A binder for this site on the YchJ-like middle NTF2-like domain-containing protein from Fusobacterium had to reconcile different kinds of chemistry. Helices and strands brought aromatic rings, acidic side chains and backbone hydrogen-bonding groups close together, and covering a nonpolar group risked cutting off a charged neighbour from water. All structures and binding changes described here were computed, and none was measured.

Target sequence: MSNPKTALELMKARYEAYTKGNIEFIKNTHDPKTAKGIDWKEAEEWSKNSKWLGLEIVETIAGTQFDKEGIVEFKARYVDLISGEEVVHHERSYFVKKGRHWYYKGWLPIK

Starting nanobody sequence: DVQLVESGGGLVQPGGSLRLSCAASGRTSRIFATGWFRQAPGKAREFVVAINRYGNTSDAVSLEGRFTISRDNAKNTVYLQINSLRPEDTAVYYCASALRPLLPSRLRAHYYDYWGQGTLVTVSS

The predicted pose of the binder on its target:
């Protein structure tokens, strides 16, 4: 993947990485300060045991190539292949730019 | 370390509404996410909905948006609002809490560390 220039581009690239089980990309684009406690083995299993149905962008705030922070609110749909249950995940995500690279930093309140 | 008590179950008519509560006590500041599961007689436990402490949610699509989760942090309580009740919603409803900041789309029961005893919802046919 090319280097994402915006928070939205990084969000889309991370979604694509999940669809392909590329957890190394997910780890490398996650801010280390907020990655504590994440079980990357289970994240890989979740990614590979899901049928990914799509990504809907609900809102973007800042996060342009000229910004250092960005917010992307989205809904991701997938089917858990173990249970057969279809799930909608709704998240408001915070991104930060360090140097020339964007990183996922964590969750923000949905309201 | 964390105790969860569900309440609000009961007998309701089809089309009705019910609000379930999941009251947490103990080391509640450690709770990262709360989920609702249900188990109908003779069936496997199934995921309903989850919310993390930031309000980010994961919802089972088969429930058609009829189930809404919310939080009251001051009361250490998570709610499940169930609308347009159907006979197939008859089940024991369980709340569960997860302590680690895992992915918010935690639909699998083994990610949850503490479980309530359950509350029975019966929808008359």

Residues are numbered sequentially along each chain, without an antibody numbering scheme. In the starting model, the nanobody's CDR2 region paired its backbone with the target strand around Val88 and His90, while CDR3 reached toward the helix carrying target Glu42 and Trp46. Every mutation was made in the nanobody, and each trial was compared with the best design up to that point, called the template.

## Trial 1: L103M and R106Y

In CDR3, Leu103 rested against target Ala43, and Arg106 had no persistent partner. Replacing both gave a predicted gain in binding, and the double mutant became the template. Met103 reached target His30, Ile38 and Tyr104, Tyr106 lay against target His89, and binder Arg108 added a salt bridge to target Glu45. A flexible nonpolar chain and a new ring probably improved the packing, though their contributions could not be separated.

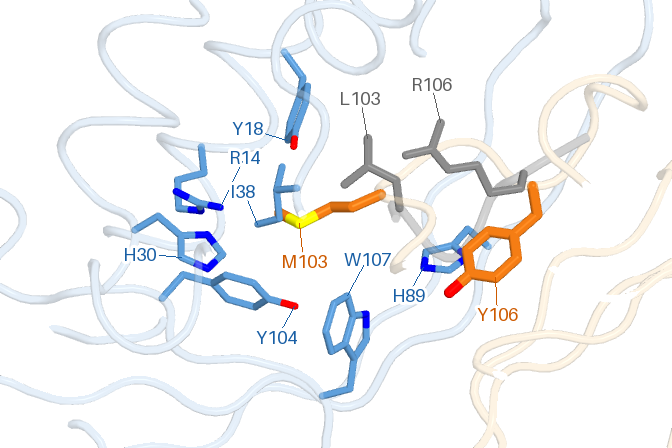
L103M and R106Y are shown near target His30, Ile38, His89 and Tyr104, with old side chains in gray, new ones in orange and target residues in blue. The close-ups each come from a single predicted structure, whose polar contacts are dashed; only those that persist from model to model count as bonds in the text.

## Trial 2: N56H

Asn56 in CDR2 touched target Glu91, Trp107 and Ile110 and hydrogen-bonded to the backbone of target Arg92 and Leu108. With histidine, predicted binding was essentially unchanged, and the template stayed. His56 preserved these interactions and also pressed against Arg92, so its ring apparently did the same polar job as the amide.

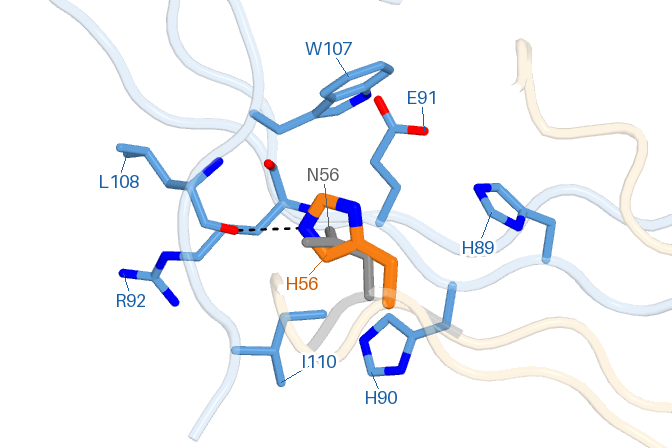
N56H is shown with target Glu91, Arg92, Trp107, Leu108 and Ile110.

## Trial 3: S58D and L107N

Ser58 in CDR2 hydrogen-bonded to target His89, while Leu107 in CDR3 lay against target Asp80 and Val87. The mutations brought a predicted loss and were discarded. Neither new residue held a steady contact, the nanobody shifted, and binder Phe32 and Phe47 left target Trp107 and Val87, respectively. Losing the serine's hydrogen bond, the leucine's nonpolar surface or both may have loosened the fit.

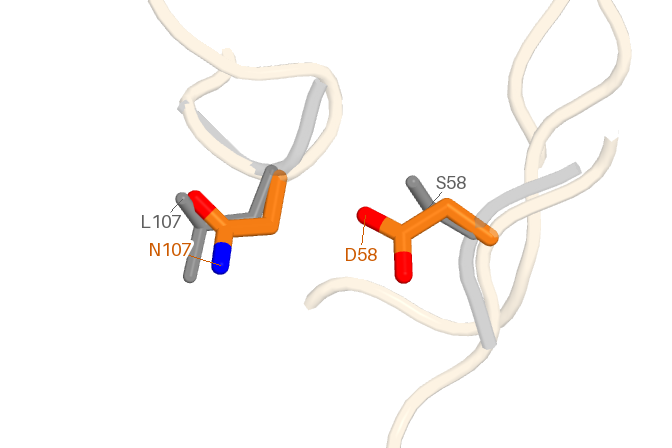
L107N and S58D are shown with the template overlaid on the mutant's pose and no target residue near enough to draw.

## Trial 4: L107M and R108K

Next to Leu107 and its contacts with target Asp80 and Val87, Arg108 formed salt bridges with target Glu45 and Asp80. These conservative mutations caused a large predicted loss, so neither was kept. Met107 retained the leucine's partners and added target Tyr78, but Lys108 paired only with Asp80. Lysine may have spanned the acids less well than arginine's broad guanidinium group, although the methionine could also have been responsible.

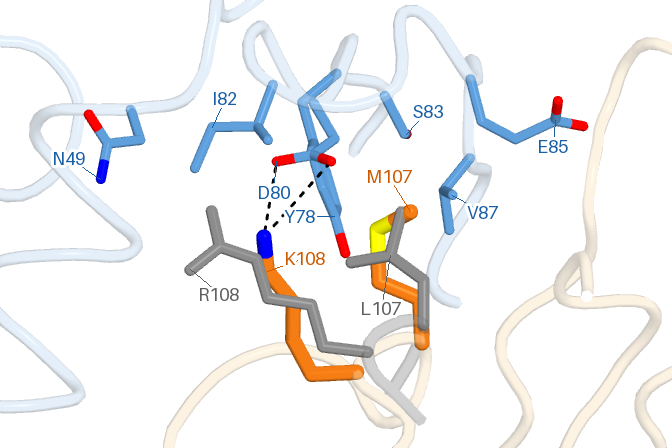
L107M and R108K are shown with target Tyr78, Asp80, Glu85 and Val87.

## Trial 5: S105A and L107F

Ser105 in CDR3 sat against target Trp46, and Leu107 against target Asp80 and Val87. A large predicted loss followed, leaving the template in place. Ala105 still touched Trp46, and Phe107 met target Trp46 and Tyr78 as well as the leucine's partners. The contacts did not explain the loss, and a longer list of neighbours was evidently no guarantee of a better fit.

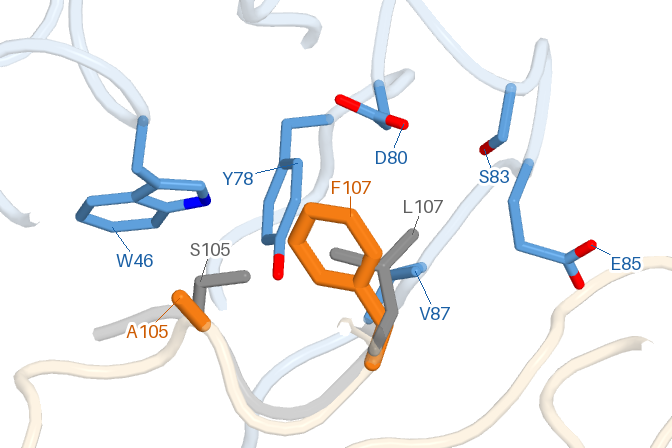
L107F and S105A are shown with target Trp46, Tyr78, Asp80 and Val87.

## Trial 6: Y54F

The ring of CDR2 Tyr54 lay on target Trp107 and Pro109, and its backbone hydrogen-bonded to that of target Ile110. Removing the hydroxyl made no appreciable difference to predicted binding, and tyrosine was retained. Phe54 reproduced all these contacts, suggesting that the hydroxyl contributed little.

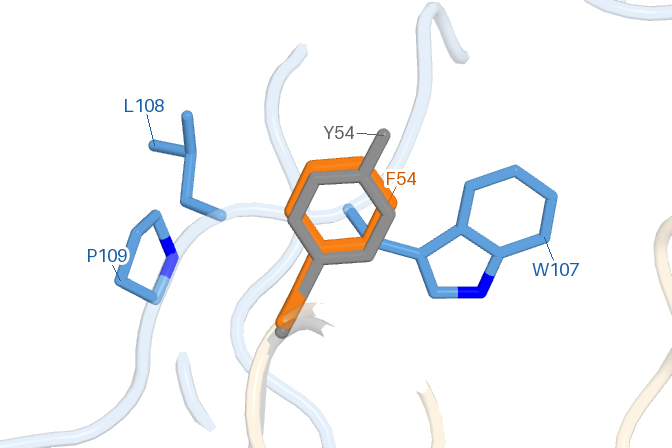
Y54F is shown with target Trp107, Leu108 and Pro109.

## Trial 7: L102H and Y111D

Within CDR3, Leu102 only grazed target Trp107, whereas Tyr111 leaned on target Glu42. The result was a predicted loss, and the pair was dropped. His102 hydrogen-bonded to Glu42, but Asp111 placed a negative charge beside that same acid, and binder Ser105 lost touch with target Trp46. Repulsion plausibly outweighed the new hydrogen bond, though neither mutation was tested alone.

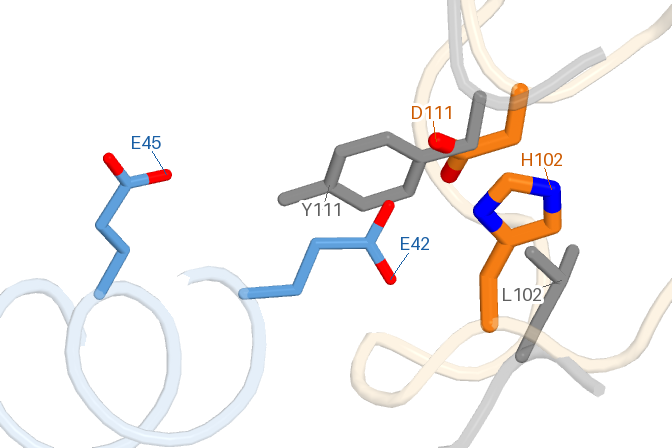
Y111D and L102H are shown with target Glu42 and Glu45.

## Trial 8: R108S

Arg108, the partner of target Glu45 and Asp80, was shortened to serine. This single mutation produced a large predicted loss and was not adopted. Ser108 found no lasting contact, and the nanobody moved on the target. The long cationic side chain had probably anchored CDR3 between the helix and the strand bearing those acids.

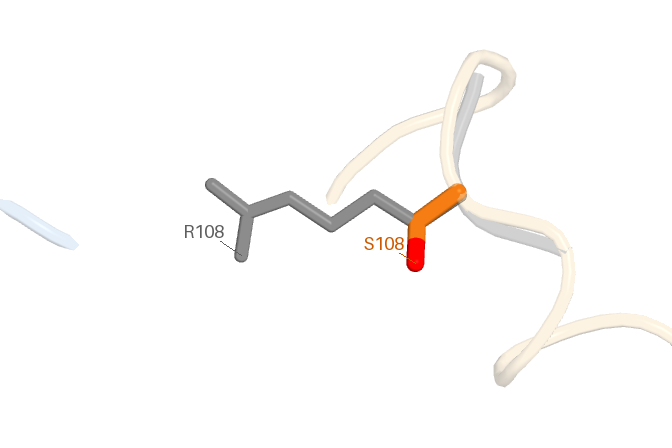
R108S is shown with the template overlaid on the mutant's pose and no target residue near enough to draw.

## Trial 9: D59Y and S105V

Asp59 in CDR2 made a backbone-to-backbone hydrogen bond with target Val88, and Ser105 touched target Trp46. Predicted binding stayed about level, as the model saw no clear gain or loss, and the template was unchanged. Tyr59 kept the backbone bond, which needs no particular side chain, and Val105 remained against Trp46. Unless opposing effects cancelled, both positions tolerated the added bulk.

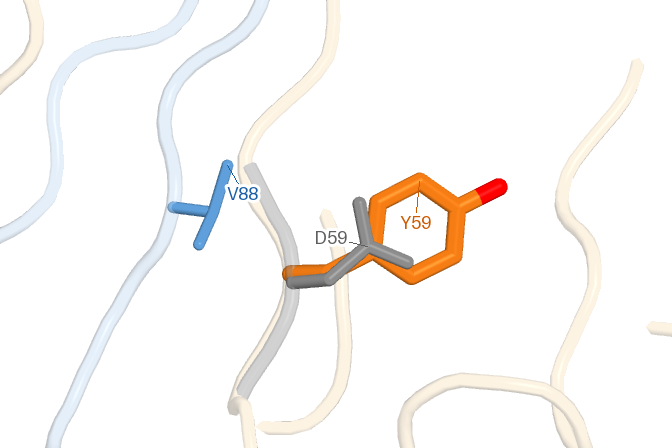
D59Y is shown with target Val88.

## Trial 10: D59K and Y111L

Asp59, paired through its backbone with target Val88, became lysine, and Tyr111, resting on target Glu42, became leucine. Together they yielded a predicted gain and were carried into a new template. Lys59 and Leu111 kept the same partners, so the contacts offered no explanation. A more positive charge may have suited the acidic site, but removing the aspartate in trial 9 had brought no gain, and the leucine might equally have helped.

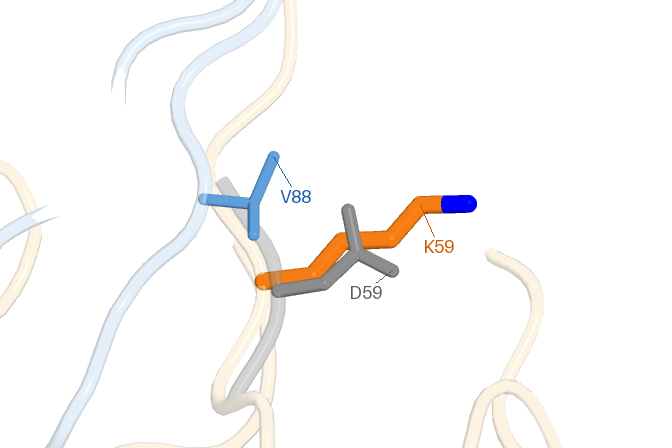
D59K is shown with target Val88.

## Trial 11: P104F

Pro104 in CDR3 touched target Trp46 and His89, and its backbone hydrogen-bonded to target Tyr78. Phenylalanine gave a predicted gain, and this design took over as the template. Phe104 preserved those interactions and extended to target Tyr18, Trp52 and Phe74. Its ring appeared to fill an aromatic pocket that proline was too small to occupy.

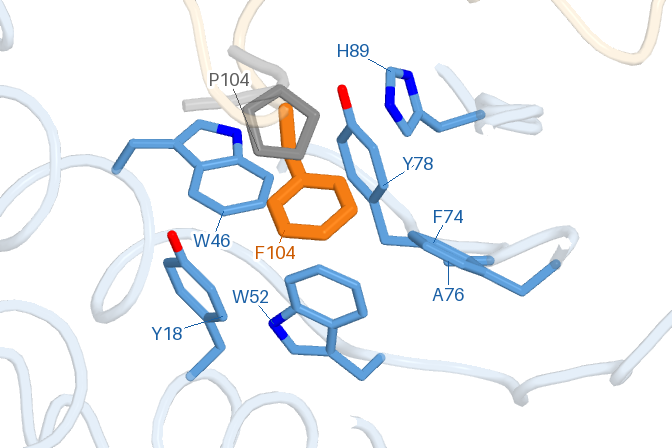
P104F is shown with target Tyr18, Trp46, Trp52, Phe74, Tyr78 and His89.

## Trial 12: S58D and F104P

Ser58, hydrogen-bonded to target His89, was changed to aspartate, while Phe104, seated among the target's aromatic rings, reverted to proline. The predicted loss was large, and the template stood. Asp58 kept a hydrogen bond to His89 and touched target Val87, but Pro104 reached only target Ala43 and Trp46 and lacked the bond to target Tyr78. Given trial 11, emptying the pocket probably explained part of the loss, and the aspartate's share remained uncertain.

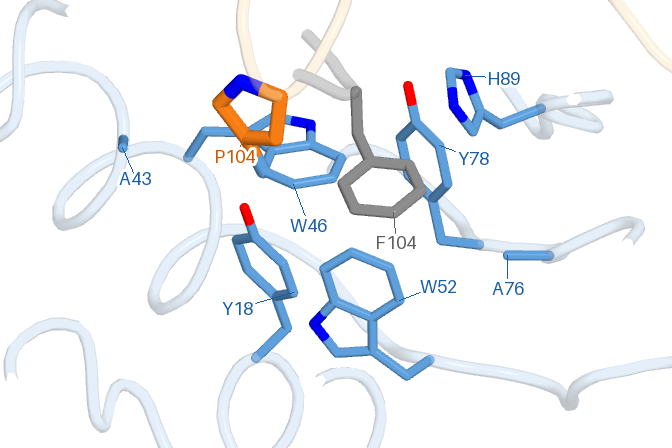
F104P is shown with target Tyr18, Ala43, Trp46, Trp52, Tyr78 and His89.

## Trial 13: L107D

Leu107 now lay across target Tyr78, Asp80 and Val87. Aspartate, similar in size but charged, led to a large predicted loss and was set aside. Asp107 hydrogen-bonded to Tyr78 and still touched Val87, yet it sat close to the like-charged Asp80. Binder Arg100 and Arg108 also lost salt bridges to target Asp39 and Glu42, respectively. Repulsion was a likely cause, but the losses in designs with asparagine, methionine or phenylalanine here hinted that leucine's shape mattered too.

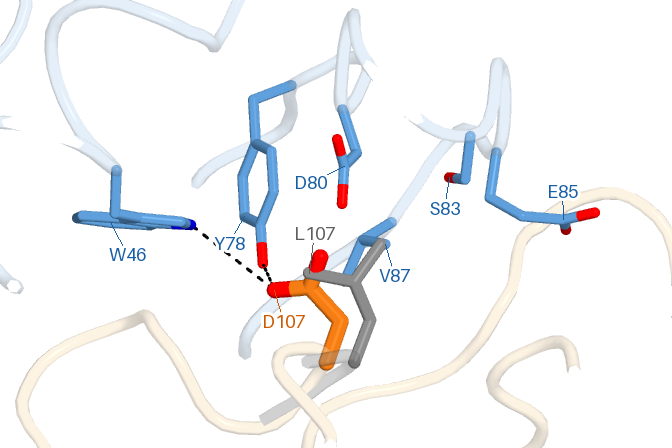
L107D is shown with target Trp46, Tyr78, Asp80 and Val87.

## Trial 14: F104P and R108E

Phe104 occupied the target's aromatic pocket, and Arg108 by this stage bridged target Glu42, Glu45 and Asp80 while lying on target Trp46. Mutating both incurred a large predicted loss, and neither change was retained. Pro104 again touched only target Ala43 and Trp46, and Glu108 faced Asp80 with the same charge. Trials 8 and 11 suggested that both mutations contributed.

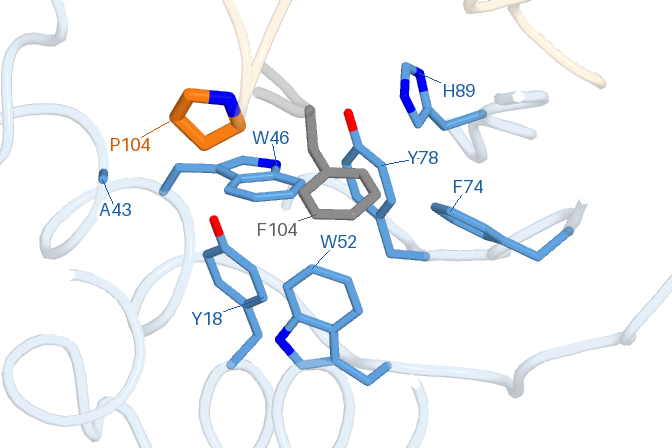
F104P is shown with target Tyr18, Ala43, Trp46, Trp52, Phe74 and Tyr78.

## Trial 15: S105G and Y106L

Ser105 and Tyr106 rested on target Trp46 and His89, respectively. Their replacement resulted in a predicted loss, so the template was kept. Gly105 merely brushed target Trp46 and Tyr78, and Leu106 had no steady partner. Reduced packing at either position, or the extra loop flexibility that glycine allows, could have been responsible.

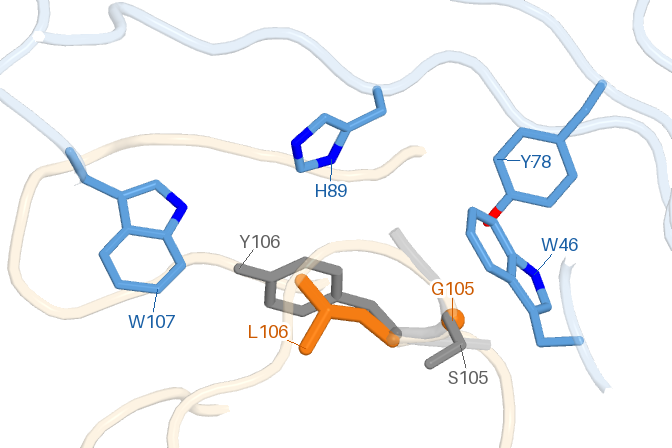
S105G and Y106L are shown with target Trp46, Tyr78, His89 and Trp107.

## Trial 16: Y106R and R108E

Tyr106, against target His89, returned to arginine, and Arg108, among target Glu42, Glu45 and Asp80, became glutamate. This combination showed a large predicted loss and was not carried forward. Arg106 formed a salt bridge with Glu42 and touched target Trp46, but Glu108 lay near both Glu42 and Asp80. A cation nearby apparently could not make up for reversing the charge at position 108 and giving up the tyrosine.

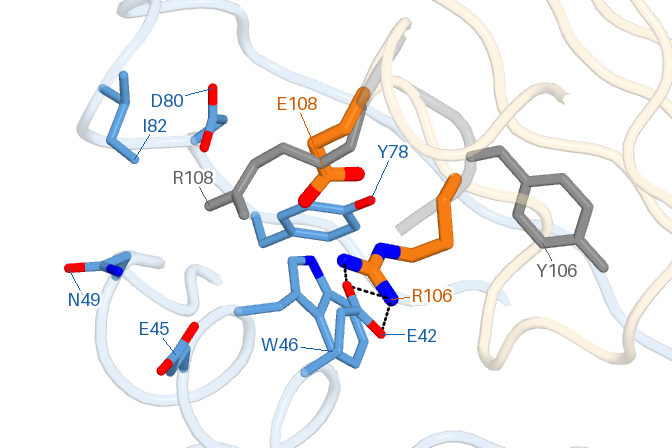
R108E and Y106R are shown with target Glu42, Glu45, Trp46 and Asp80.

## The resulting design

The best design was the template from trial 11, carrying D59K, L103M, P104F, R106Y and Y111L. It showed a large predicted gain over the starting nanobody, and its interface was modelled with confidence.

Final nanobody sequence: DVQLVESGGGLVQPGGSLRLSCAASGRTSRIFATGWFRQAPGKAREFVVAINRYGNTSKAVSLEGRFTISRDNAKNTVYLQINSLRPEDTAVYYCASALRPLMFSYLRAHLYDYWGQGTLVTVSS

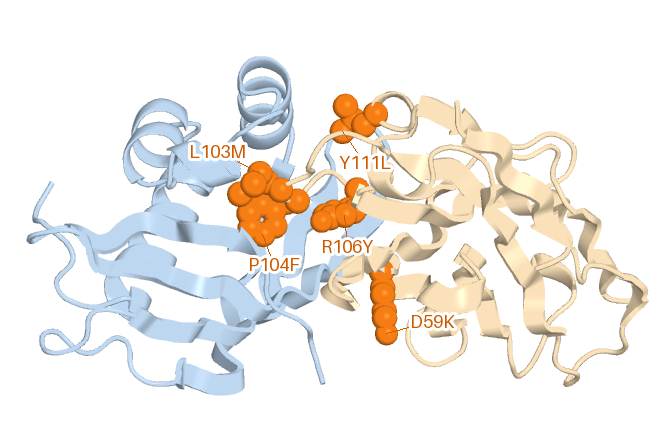
The whole final complex is shown with the target in pale blue, the nanobody in pale orange and side chains that differ from the start as orange spheres.

## What the target asked of a binder

The predictions favored a CDR3 that met both the aromatic and the acidic character of the site. The clearest preferences were for phenylalanine at binder position 104, among target Tyr18, Trp46, Trp52 and Phe74, leucine at 107, over target Tyr78 and Val87, and arginine at 108, among target Glu42, Glu45 and Asp80. Binder Met103, Tyr106, Lys59 and Leu111 were also favored, but their gains came only in pairs.

CDR2 supplied backbone pairing along the target strand, supported by a hydrogen bond from binder Ser58 to target His89. Near target Trp107, the model accepted tyrosine or phenylalanine at binder position 54 and asparagine or histidine at 56.

The predictions disfavored acidic side chains at binder positions 107 and 108 and, less certainly, at 58 and 111. They also argued against trimming away the packing at 104 to 106. Even conservative replacements at 107 and 108 appeared only in designs with predicted losses, suggesting that a binder had to match shape as well as charge.